# An antibody Fv against an Fe-S metabolism associated domain

The starting design was an antibody Fv set against a largely helical face of an Fe-S metabolism associated domain-containing protein from Verrucomicrobiota. Every structure and binding outcome here was computed, and none was measured.

Target: MSLDEKQQSLIDDLNIIHDPHERLNAVVSRGHVLKLEDAHKVEANLVPGCVSRVWLHGELVERRTRFICDAESPMVKGLAALLCELYSDADPAEAAVVEPRVWEACGFTKMLSPTRLNGLANMRHGIRAMASQFITSNSSH

Starting design: VH: EVQLQQSGPELVKPGASVKMSCKASGYTSAYLSINWVKQSHGKSLEWIGRINLDDGETFYNQKFKGKATLTVDKSSRTAHMELRSLTSADSALYFCVRYELDDDDFSFYWGQGTTVTVSS VL: DILLTQSPAILSVSPGERVSFSCRASQSVSFILHWYQQRTNGSPRLVIKYASILESGIPSRFSGSGSGTDFTLSINSVESEDIADYYCQQDIKIPYTFGGGTKLEIK

Predicted complex (target, then binder):
Amino acid sequence: MSLDEKQQSLIDDLNIIHDPHERLNAVVSRGHVLKLEDAHKVEANLVPGCVSRVWLHGELVERRTRFICDAESPMVKGLAALLCELYSDADPAEAAVVEPRVWEACGFTKMLSPTRLNGLANMRHGIRAMASQFITSNSSH
Amino acid sequence: EVQLQQSGPELVKPGASVKMSCKASGYTSAYLSINWVKQSHGKSLEWIGRINLDDGETFYNQKFKGKATLTVDKSSRTAHMELRSLTSADSALYFCVRYELDDDDFSFYWGQGTTVTVSS
Amino acid sequence: DILLTQSPAILSVSPGERVSFSCRASQSVSFILHWYQQRTNGSPRLVIKYASILESGIPSRFSGSGSGTDFTLSINSVESEDIADYYCQQDIKIPYTFGGGTKLEIK
């Protein structure tokens, strides 16, 4: 399954829920159970431009991406977790180029403040940078 | 600062209709939704429905379909609720409740309420 | 519809005591459950959001816990201004629903 196909499947699943308020709370609920180990909650992993703290950790596992996050805000954690789910277990070359369509397609762009949208863009930038590094390094383990 | 201004109390006869208003002010976000909640005799709270001020999309509690109609006047950013075919069971305090998505999370802010009294 | 059952209907305690309010959901609401305080002749005010997050401006003596179907609101040391009705509410699924409330009294 390509990353673009994976994203479309995720969008389709969320859009079964007609009410965008319920849809957002489904995303928030998905992120609740995620836990980033304290060893990765370091300044180097902080996502810039976020009002509350958001951590993002990336690694390469058997030539495929793995992204993990945590956040102080439950809504931010849910949104961050959705990005991490999308871009994990992917070819790093795809993760570096495929852009997130999920925010607009699920009706979240209208609901989120400009500050929140900027934070999500910075998360995407961090994922892109790490994916690009994974391509060049070939084997970080 | 965002405020909700609800219309004043209503004394109406059985079988009539009433239309109340909720005006949001001091807000610049493109997205704003207004929920309506009935409180009977200062106790049970029931969600009636929600309306988006920008596009007028509505979501109703099935229990209140046919009783309540939610509308919006986009030019004044005012939500309205009309209750029809009033009975004594409709005598209650009605709140409008604003959904707000702030920098950390979302919150709900309540208006002061509109009292409806249906008298024989 | 998701039924929220609050118990007890009335809590009567002395000042300074710890109190706990119970809310049970008929099906899982994850942690998407909020607590409101309503003083006599007032509008409901959000106290706890997402089961455990203290709303800005609410005293730290208030706390919340739970997930799934069982939720608790606690006040560590009750003060006279805490006399009110307390409601739980879910907004994970339409129709949004409220519990029946618990009245807090001071002996």

Binder residues carry HC (heavy chain) or LC (light chain), numbered sequentially along each chain; unprefixed residues belong to the target.

CDR-H3 reached across Met75, Met111 and Arg116, while HC Arg50 formed a salt bridge with Asp19. CDR-L3 met Asp19, His21, Glu22 and Asn25, and the other light-chain loops covered Val28, Ser29, His32 and Pro74. Each candidate was compared with the template, the best design so far.

## HC Phe59Leu/HC Phe106Tyr/LC Ile32Leu/LC Tyr96His

This candidate's predicted binding was weaker than the template's. LC His96 lost the tyrosine's hydrogen bond to Asp19 and packing on His21, and HC Leu59 only grazed Asp19 where phenylalanine had covered it and His18. LC Leu32 still met Asn25, while HC Tyr106 made no lasting contact. Lost aromatic packing may have mattered, but no swap was isolated.

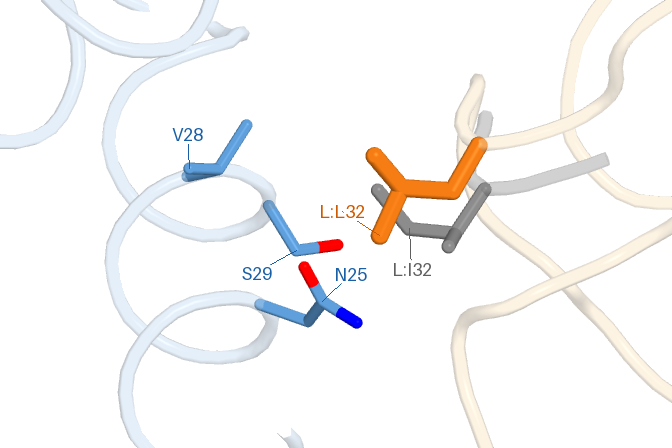
LC Ile32Leu beside Asn25, Val28 and Ser29, with the old side chain gray, the new one orange and target residues blue. Each close-up shows one of several predicted models, with close polar atoms joined by dashes; the text counts only contacts that most of the models share.

## LC Tyr50Ala

When LC Tyr50Ala was introduced, predicted binding held steady, and the template stayed. This CDR-L2 ring had rested on Pro74, which alanine did not reach. A new salt bridge between HC Asp105 and Arg116 may have compensated.

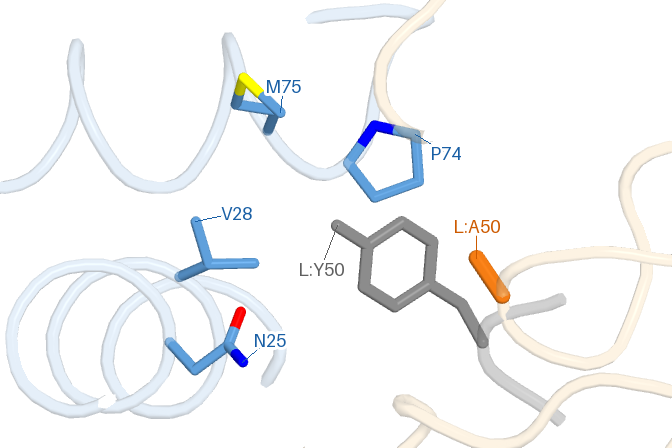
LC Tyr50Ala near Val28, Pro74 and Met75.

## HC Asp104Pro

HC Asp104Pro left the Fv an equally good binder in the model and was not kept. The CDR-H3 aspartate had only brushed Val51, Ser73 and Arg116. With proline, the backbone hydrogen-bonded to Ser73, but HC Asp103 lost its backbone bond to Arg116, apparently an even trade.

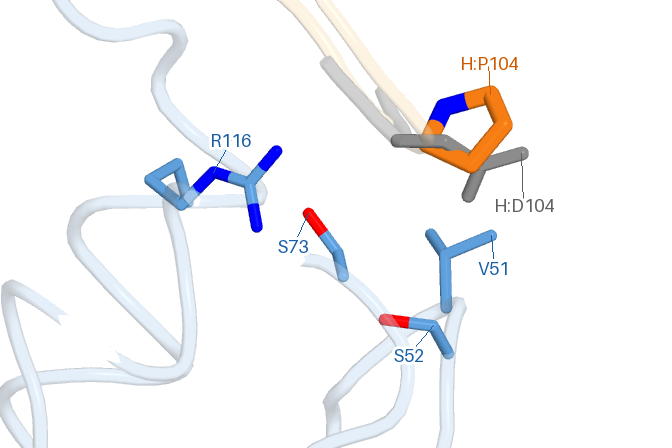
HC Asp104Pro near Val51, Ser52, Ser73 and Arg116.

## HC Asp102Tyr/LC Ile32Gln/LC Ile94Tyr/LC Tyr96Asn

Placed in the template, these swaps severely impaired predicted binding. The original residues had engaged Arg116, Asn25 and the stretch from Asp19 to Glu22. The candidate could not be positioned reliably, so neither its contacts nor a culprit could be identified.

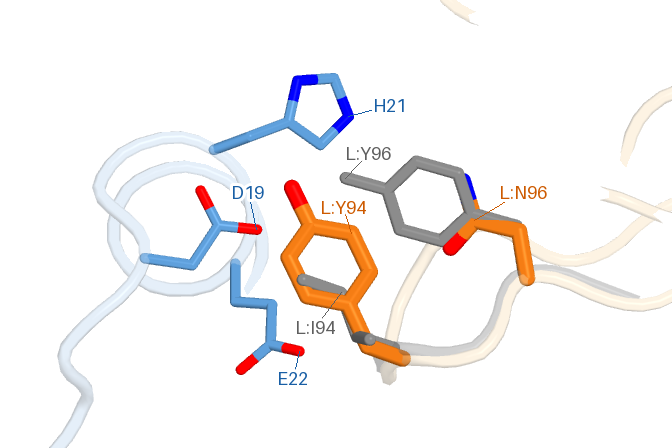
LC Ile94Tyr/LC Tyr96Asn near Asp19, His21 and Glu22, with the candidate laid onto the template's pose.

## HC Leu101Asp/HC Asp103Glu/LC Ile32Pro/LC Lys93Leu

The computed verdict on this set was worse. HC Leu101 had nestled against Met75, Met111 and Leu112; aspartate instead bonded to the Ser113 backbone and paired with Arg116. HC Glu103 loosened its hold on Val51 and Arg116. LC Pro32 still met Asn25, and LC Leu93 remained marginal. Trading hydrophobic packing for a charge was plausibly costly, though the accompanying swaps clouded that reading.

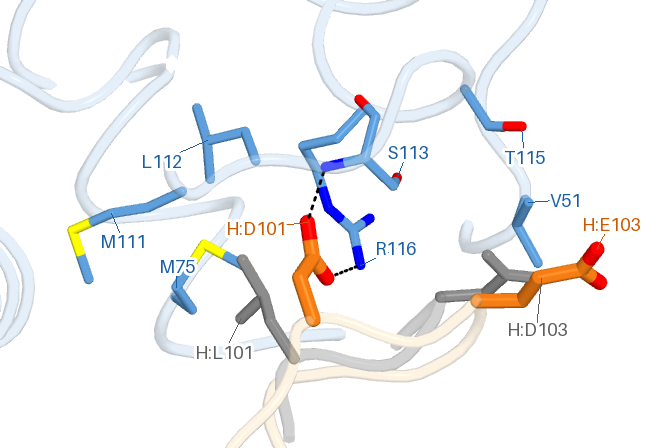
HC Leu101Asp/HC Asp103Glu among Val51, Met75, Met111, Leu112, Ser113 and Arg116.

## HC Phe59Leu/HC Asp105Ser/LC Lys93Pro/LC Ile94Leu

This candidate's predicted binding was far weaker than the template's. HC Phe59 and LC Ile94 had both lain against Asp19, whereas HC Asp105 and LC Lys93 had hardly met the target. Proline might have distorted CDR-L3, but no dependable pose emerged to show it.

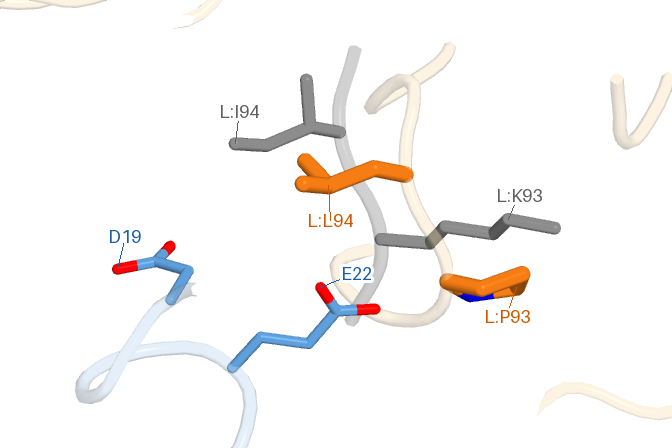
LC Lys93Pro/LC Ile94Leu near Asp19 and Glu22.

## LC Ile92Val

With LC Ile92Val introduced, predicted binding held steady, and the template remained. Both residues merely skimmed Glu22 and Asn25, so the missing methyl group probably mattered little. LC Ser30 lost its hydrogen bond to Ser29, while HC Asp103 gained one to Ser113.

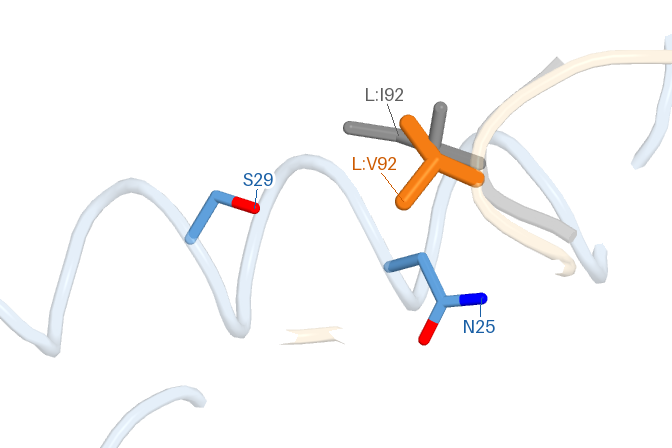
LC Ile92Val near Asn25 and Ser29.

## LC Ile32Val

LC Ile32Val left the Fv a weaker binder by prediction. This CDR-L1 position still packed on Asn25, and the contacts offered no clear explanation. Isoleucine may simply have filled the space better, consistent with the poorer candidates carrying leucine, glutamine or proline here.

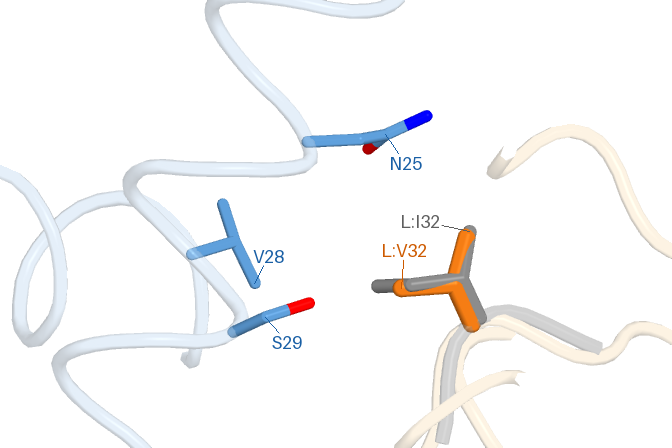
LC Ile32Val beside Asn25, Val28 and Ser29.

## HC Tyr31Ile

In the template, HC Tyr31Ile did not alter predicted binding and was set aside. The CDR-H1 tyrosine had leaned on Lys110 and Met111, while isoleucine made no consistent contact. That packing seemed dispensable, although a new hydrogen bond from HC Asp104 to Ser52 may have offset its loss.

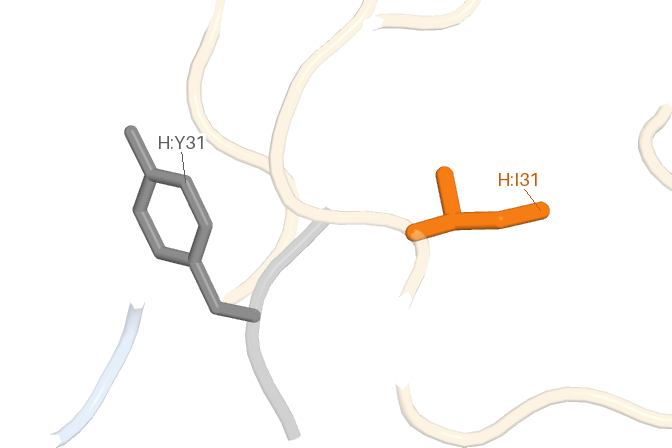
HC Tyr31Ile, with the old binder laid onto the new pose and no target residue close enough to draw.

## HC Glu57Tyr

The computed verdict on HC Glu57Tyr was no difference, so the template stood. Where the CDR-H2 glutamate had grazed His18, tyrosine packed and hydrogen-bonded. HC Asp54 also gained a salt bridge with Lys110. Added contacts thus did not guarantee a better design.

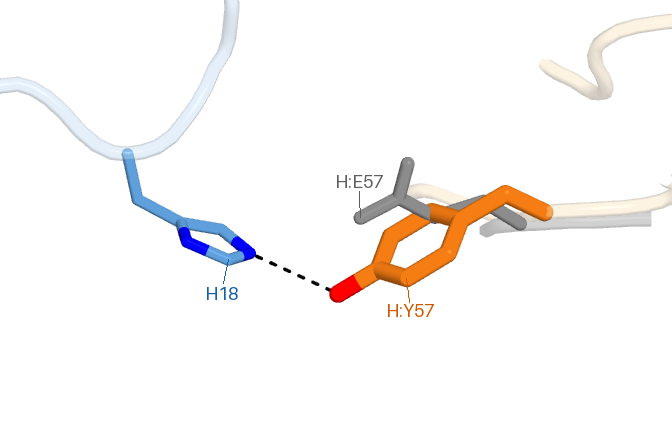
HC Glu57Tyr beside His18.

## LC Ile94Thr

The LC Ile94Thr candidate's predicted binding was stronger, and it became the template. Isoleucine had packed on Asp19 and Glu22, bonding to the latter through its backbone. Threonine hydrogen-bonded to Glu22 through its side chain. A small hydroxyl-bearing residue probably suited this acidic patch better than hydrocarbon did.

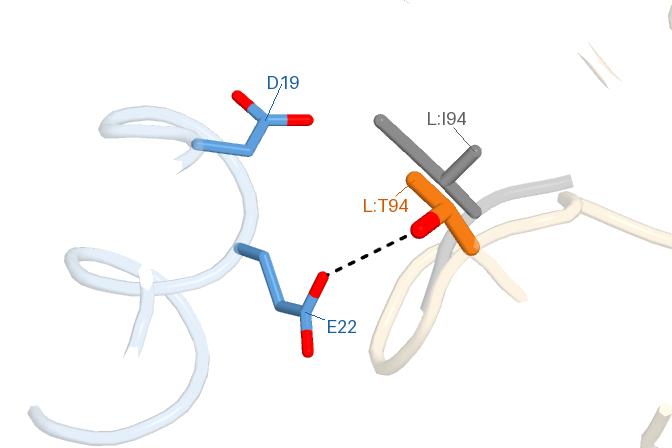
LC Ile94Thr beside Asp19 and Glu22.

## LC Tyr96Phe

When LC Tyr96Phe was introduced, predicted binding improved, and the swap was carried forward. Phenylalanine gave up the hydrogen bond to Asp19 but stayed on His21, while LC Asp91 and LC Thr94 gained packing on His21 and Glu22, respectively. The six-membered ring apparently mattered more than its hydroxyl, in keeping with the poorer candidates bearing histidine or asparagine.

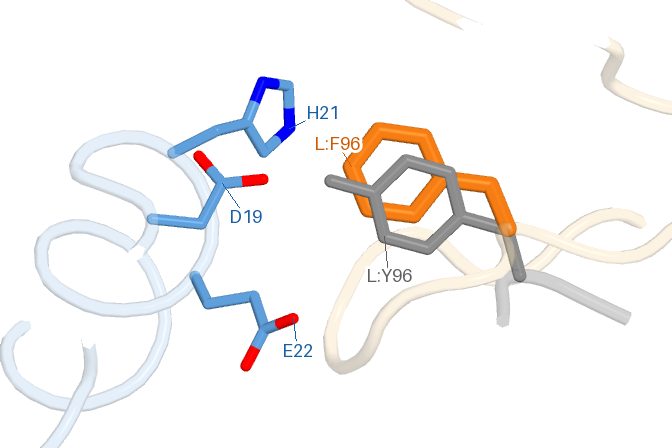
LC Tyr96Phe near Asp19, His21 and Glu22.

## HC Asp102Pro/HC Asp104Pro/LC Phe31Ile/LC Ile92Leu

These swaps left the Fv a stronger predicted binder, and all entered the template. HC Pro102 preserved the backbone bond to Arg116. HC Pro104 lost its own but kept one to Ser73 and packed on Ser52 and Ser73. LC Ile31 retained His32 and Pro74 while releasing Val28, and LC Leu92 settled against Asn25.

The prolines may have stiffened CDR-H3 in a suitable shape. No single swap could be credited, however, and HC Asp104Pro alone had been neutral in the earlier template.

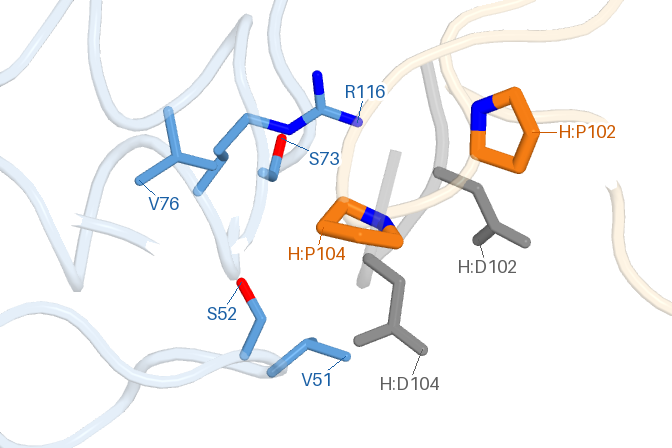
HC Asp102Pro/HC Asp104Pro near Val51, Ser52, Ser73 and Arg116.

## LC Asp91Thr

Placed in the template, LC Asp91Thr severely impaired predicted binding and was dropped. The CDR-L3 aspartate had packed on His21 and hydrogen-bonded to both His21 and Asn25; threonine kept only the backbone bond to Asn25. Several CDR-H3 contacts vanished too, suggesting that the carboxylate helped seat the whole Fv.

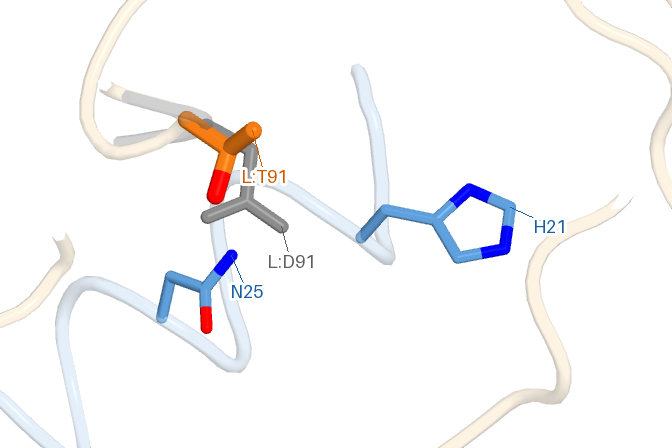
LC Asp91Thr beside His21 and Asn25.

## The final design

The best design carried HC Asp102Pro/HC Asp104Pro/LC Phe31Ile/LC Ile92Leu/LC Ile94Thr/LC Tyr96Phe. It was predicted to bind far better than the starting Fv, with a confidently modelled interface.

Final design: VH: EVQLQQSGPELVKPGASVKMSCKASGYTSAYLSINWVKQSHGKSLEWIGRINLDDGETFYNQKFKGKATLTVDKSSRTAHMELRSLTSADSALYFCVRYELPDPDFSFYWGQGTTVTVSS VL: DILLTQSPAILSVSPGERVSFSCRASQSVSIILHWYQQRTNGSPRLVIKYASILESGIPSRFSGSGSGTDFTLSINSVESEDIADYYCQQDLKTPFTFGGGTKLEIK

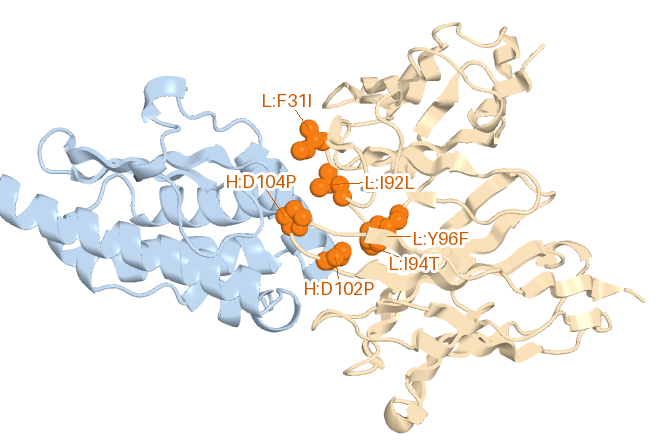
The whole final complex, with the target pale blue, the binder pale orange and side chains that differ from the start as orange spheres.

## What the target wanted

The predictions favored a close fit to the helix bearing His21, Glu22 and Asn25: a carboxylate at LC 91, a small hydroxyl-bearing residue at LC 94, phenylalanine at LC 96 and isoleucine at LC 32. HC Arg50 paired with neighboring Asp19, though it was never varied.

On evidence from combined swaps only, they also favored a hydrophobic HC 101 against Met75 and Met111, followed by a proline-containing CDR-H3 that offered backbone hydrogen bonds to Ser73 and Arg116. HC 31, HC 57 and LC 50 tolerated the swaps tried.

The clearest changes to avoid were removing the LC 91 carboxylate and shortening LC 32. Less certainly, the predictions disfavored a charge at HC 101, smaller polar residues at LC 96, leucine at HC 59 and bulky residues at LC 94.